Mutations in a nanobody against a Bacteroidota cupin domain-containing protein

The target is a cupin domain-containing protein from Bacteroidota: MKNFIKGISLVLALSSLVMKAQDKENKENKENKNLSIKVNKEESKDYIPAVRLLNNPDGSCTFEKGKIPTLKHLNTTTFWMSNKTEDWEKNAHPAPRRQYVITLKGNIRFKVTDGSTFIIKPGTVLLAEDLKGKGHSWDMVRSKSWERLYIPIAENADDFFVSDKDSE

The starting nanobody, numbered sequentially along its chain, is: QVQLVESGGGLVQAGGSLRLSCAASGSISRIDIMGWYRQAPGKQRELVAAIFRSGYIRYADSVKGRFTLSRDNAKNTVYLQMNSLKPEDTAVYYCNVDVGGFYWGQGTQVTVSS

All structures and changes in binding described here are computational predictions, not experimental observations.

The Tyr56Leu variant ranks far lower than the starting design, which serves as the baseline. In the binder's CDR2, Tyr56 rests against target Pro94, Gly133 and Lys134, whereas the leucine variant cannot be placed reliably. A branched aliphatic group may be a poor substitute for a flat ring on this surface.

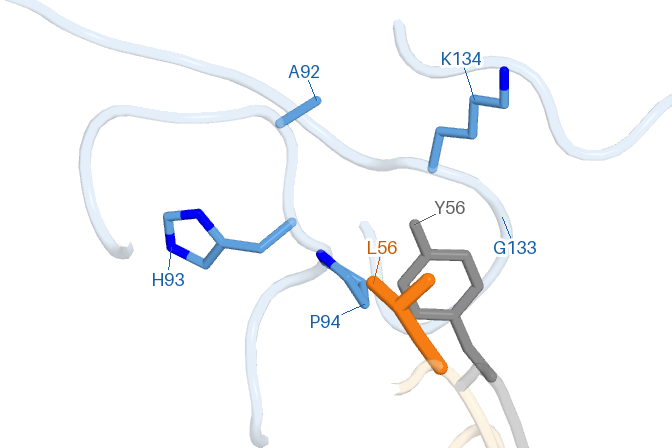
Tyr56Leu beside target Pro94, Gly133 and Lys134, with the old side chain in gray, the new one in orange and target residues in blue. Here and below, any dashes link polar atoms that lie close in one sampled model; the text counts only contacts that most of the models share.

Asp32Glu gives a large predicted loss. The CDR1 aspartate touches target Pro96 and Arg97 and forms a salt bridge with the arginine. Glutamate keeps the charge but adds a methylene, and the binding mode becomes uncertain, suggesting that side-chain length matters here.

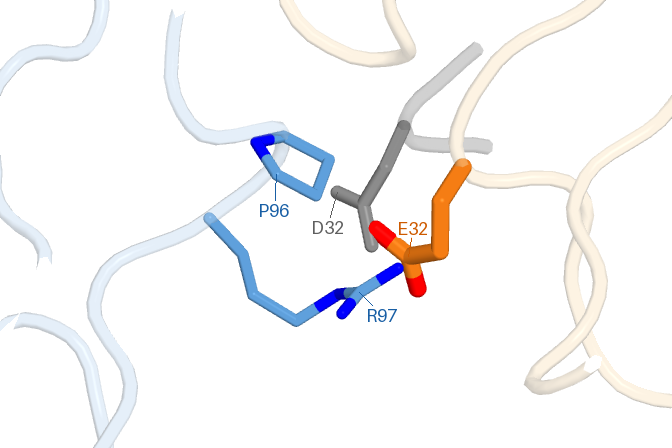
Asp32Glu with target Pro96 and Arg97.

Asp98Phe ranks much worse than the baseline. From CDR3, the binder's Asp98 also pairs with target Arg97. Phenylalanine cannot form that salt bridge, which plausibly explains why no dependable pose emerges.

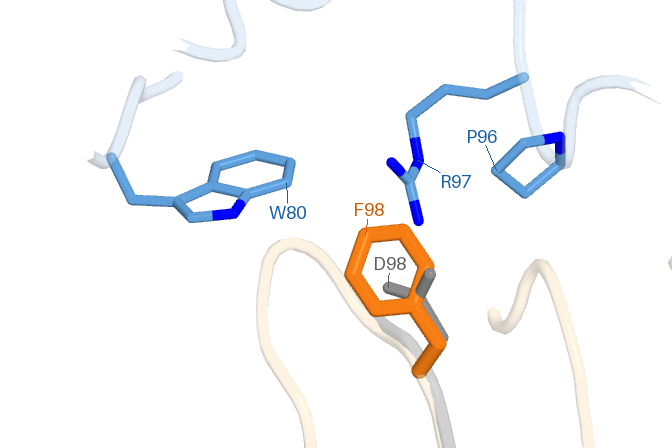
Asp98Phe, overlaid on the baseline pose, near target Trp80, Pro96 and Arg97.

Asp98Lys is predicted to destabilize the complex strongly. It replaces the acidic partner of target Arg97 with a positive charge, so attraction probably turns into repulsion. The nanobody's position is again poorly defined.

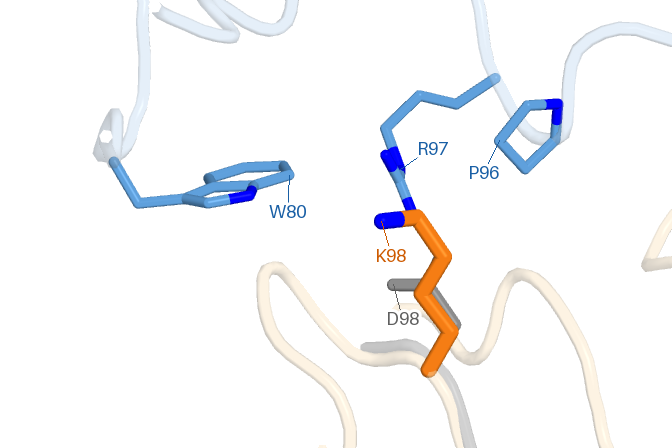
Lysine in place of Asp98, superimposed on the baseline pose with target Trp80, Pro96 and Arg97.

With Gly100Arg, the predicted loss is large. This CDR3 glycine only grazes target Trp80 and Arg97, and the variant has no convincing placement. Arginine may be too long for the space, and it would bring a like charge close to Arg97.

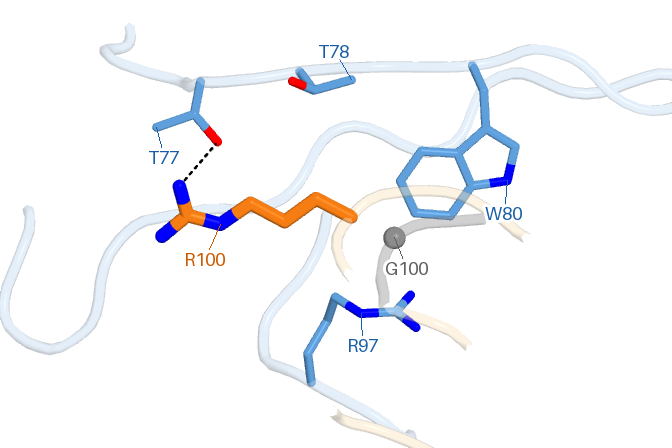
Gly100Arg alongside target Thr78, Trp80 and Arg97.

Ser54Asp ranks far below the baseline. The CDR2 serine makes a hydrogen bond to the backbone of target Leu131, while the aspartate variant yields no reliable complex. If the serine donates to a backbone carbonyl, a carboxylate could not take over that role.

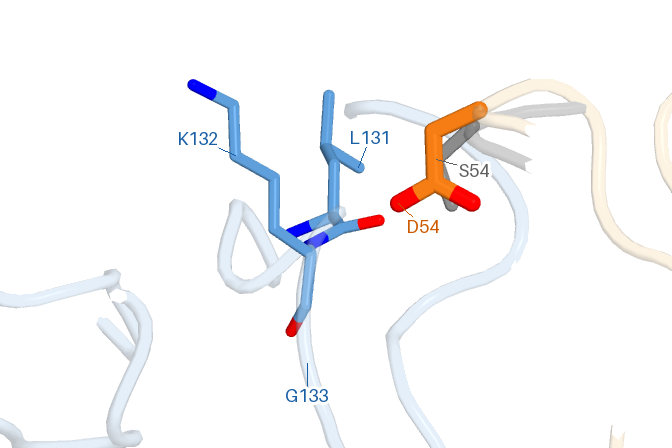
Ser54Asp, laid over the baseline pose, next to target Leu131, Lys132 and Gly133.

Tyr56Thr ranks lower than the baseline. Threonine retains a hydroxyl but is probably too short to cover target Pro94, Gly133 and Lys134 as tyrosine does. Its pose is uncertain, and the contacts do not explain why it fares less badly than leucine.

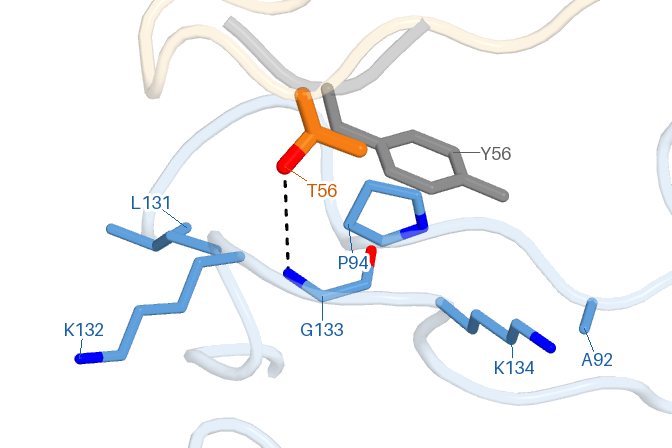
Tyr56Thr with target Pro94, Gly133 and Lys134.

Asp98Trp brings a large predicted loss. An indole can stack on an arginine, but this variant gives up the salt bridge to target Arg97 without finding a well-defined pose. Together with the phenylalanine and lysine results, this points to a need for negative charge at binder position 98.

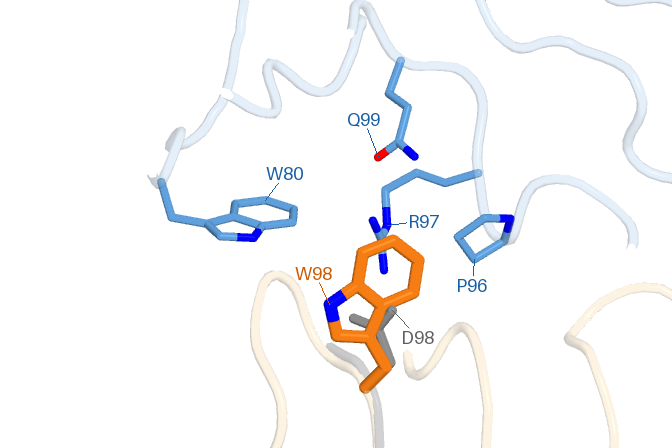
Asp98Trp, overlaid on the baseline pose, near target Trp80, Arg97 and Gln99.

Gly100Pro ranks higher and becomes the new baseline. Where glycine made only glancing contact, proline sits against target Trp80, Arg97 and Pro152. Its compact, uncharged ring probably fills space that arginine could not use, and may also stiffen CDR3. Elsewhere, binder Arg58 gains contact with target Asn91, and the framework residue Tyr37 loses its packing against target Trp88.

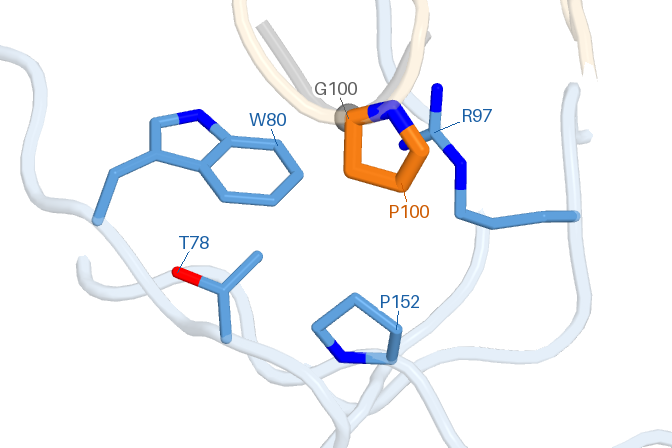
Gly100Pro among target Thr78, Trp80, Arg97 and Pro152.

Asp32Pro ranks far worse than this baseline. Proline removes the carboxylate that pairs with target Arg97 and constrains the CDR1 backbone beside target Pro96. Either effect could account for the lack of a credible pose.

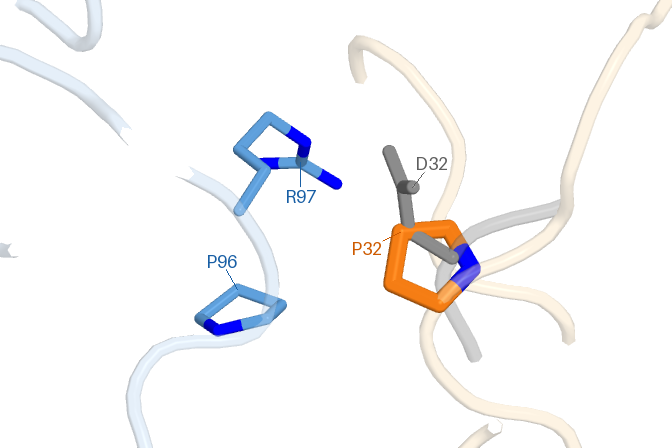
Proline in place of Asp32, with target Pro96 and Arg97.

Gly101Arg gives a predicted gain and is carried forward with Pro100. The CDR3 glycine brushes target Trp80, but the arginine has no consistent partner on the target. Binder Tyr56 picks up contact with target Gly133, while Phe52 loses contact with target Trp88 and Pro100 with target Pro152. These changes do not explain the gain, which may arise indirectly through loop shape.

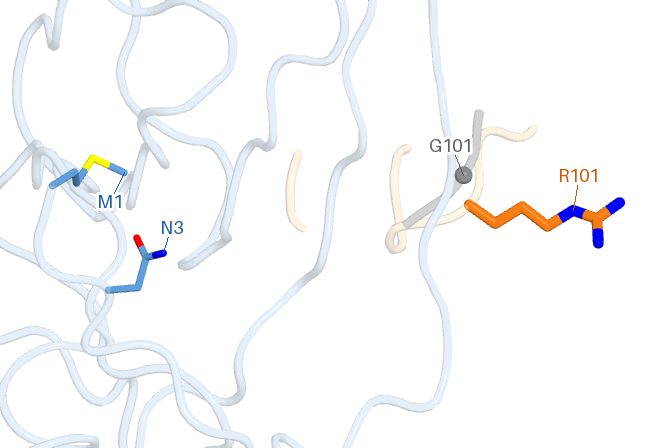
Gly101Arg with target Met1 and Asn3.

Tyr56Phe is predicted to stabilize the complex and joins Pro100 and Arg101 in the baseline. Without its hydroxyl, the ring keeps target Pro94 and Lys134 as neighbors and exchanges Gly133 for His93. Binder Phe52 recovers its contact with target Trp88, and Arg58 forms a hydrogen bond to the backbone of target Ala92, as it did in the starting design. The ring thus appears to be the useful part, and it may seat better without the polar tip.

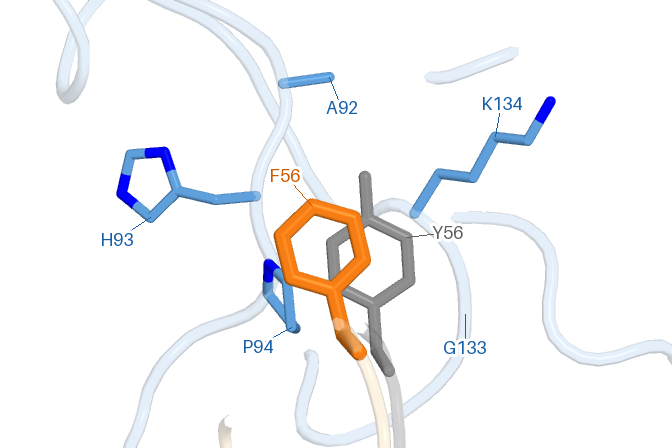
Tyr56Phe beside target His93, Pro94, Gly133 and Lys134.

Phe56Leu ranks much lower. The baseline's ring lies against target His93, Pro94 and Lys134, but with leucine the nanobody has no trustworthy placement. Leucine has now lost to both aromatic residues, so hydrophobic character alone seems insufficient.

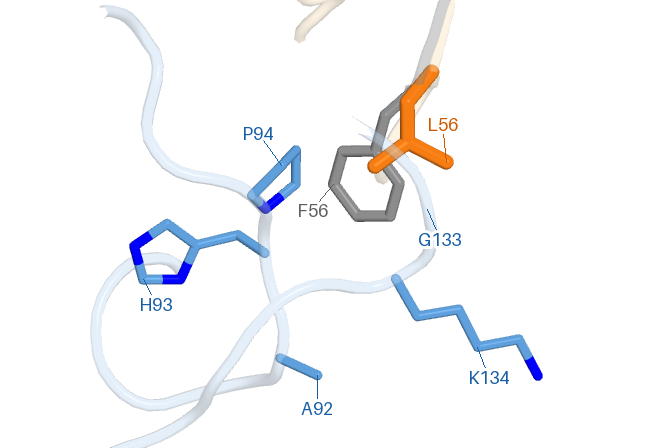
Phe56Leu with target His93, Pro94 and Lys134.

For Phe56Met, the predicted loss is also large. Methionine still touches target Pro94 but loses His93 and Lys134, and the hydrogen bond from binder Arg58 to target Ala92 disappears. A narrow, flexible chain apparently cannot cover the area that a ring does.

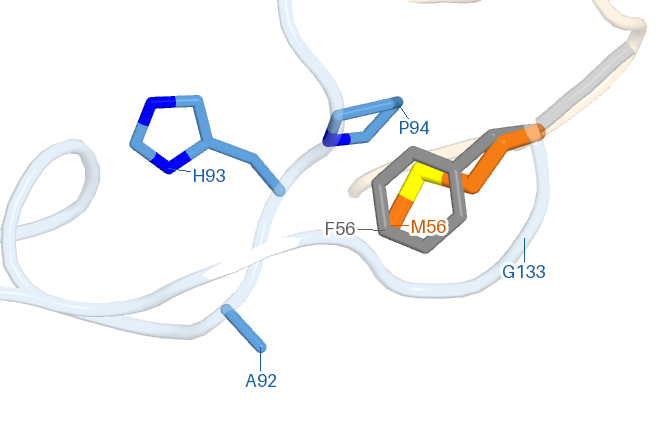
Phe56Met near target Ala92, His93 and Pro94, with the baseline binder superimposed on the variant's pose.

Phe52Gln ranks worse than the baseline. The CDR2 phenylalanine nestles among target Trp88, His93, Pro94 and Pro96. Glutamine keeps the Pro96 contact and forms a hydrogen bond to the Pro94 backbone, but the nanobody shifts. Binder Asp32 loses contact with target Pro96, Phe56 with target Lys134, and Arg58 no longer bonds to target Ala92. The new polar interaction seems not to make up for a ring that helps position its neighbors.

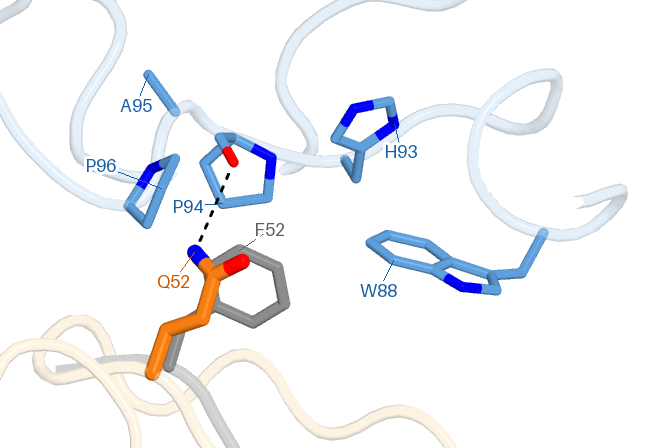
Phe52Gln among target Trp88, His93, Pro94 and Pro96.

Phe52Arg is predicted to destabilize the complex severely, leaving the pose unresolved. It substitutes a long, charged side chain for the ring that contacts target Trp88, His93, Pro94 and Pro96. This cluster of rings probably offers little to offset the cost of burying a charge.

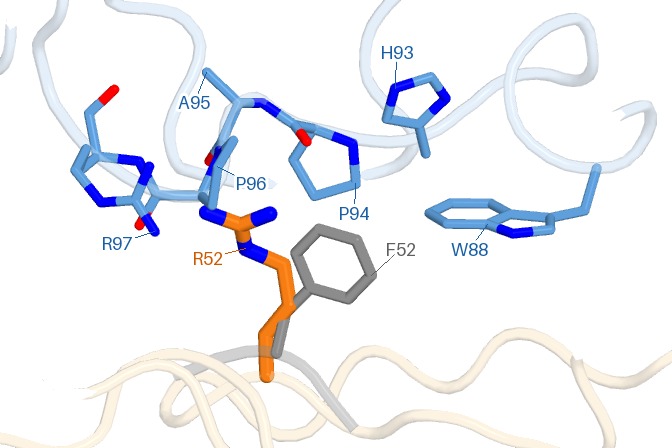
Phe52Arg, laid over the baseline pose, with target Trp88, His93, Pro94, Pro96 and Arg97.

The best design carries Tyr56Phe + Gly100Pro + Gly101Arg and ranks far higher than the start, with moderate confidence in its predicted interface. Its sequence is: QVQLVESGGGLVQAGGSLRLSCAASGSISRIDIMGWYRQAPGKQRELVAAIFRSGFIRYADSVKGRFTLSRDNAKNTVYLQMNSLKPEDTAVYYCNVDVPRFYWGQGTQVTVSS

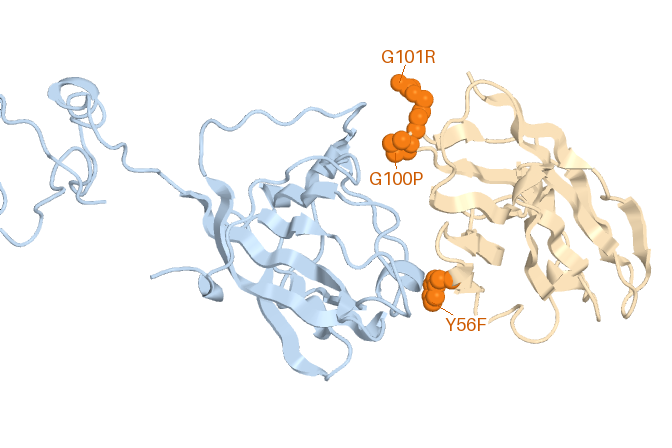
The final complex, with the target in pale blue, the binder in pale orange and the mutated side chains as orange spheres.

Against this target, the predictions favor aromatic rings at binder positions 52 and 56, covering target Trp88, His93, Pro94, Pro96 and Lys134. Phenylalanine does best among the residues tried at both. Around target Arg97, they favor aspartates at binder positions 32 and 98 and a compact proline at 100, which in the final model touches target Trp80 and Pro152 as well. Arg101 is favored without a clear structural reason. The final interface also includes binder Ile33 against target Pro96, Tyr37 against Glu86, Leu47 against Trp88, Arg53 in a salt bridge with Glu155, and Arg58 at Trp88 and the Ala92 backbone, although none of these binder positions was varied.

The predictions argue against non-aromatic side chains at 56, polar or charged replacements at 52, and aspartate at 54. Near target Arg97, they disfavor removing either aspartate, lengthening the one at 32, or placing a positive charge at 98 or 100.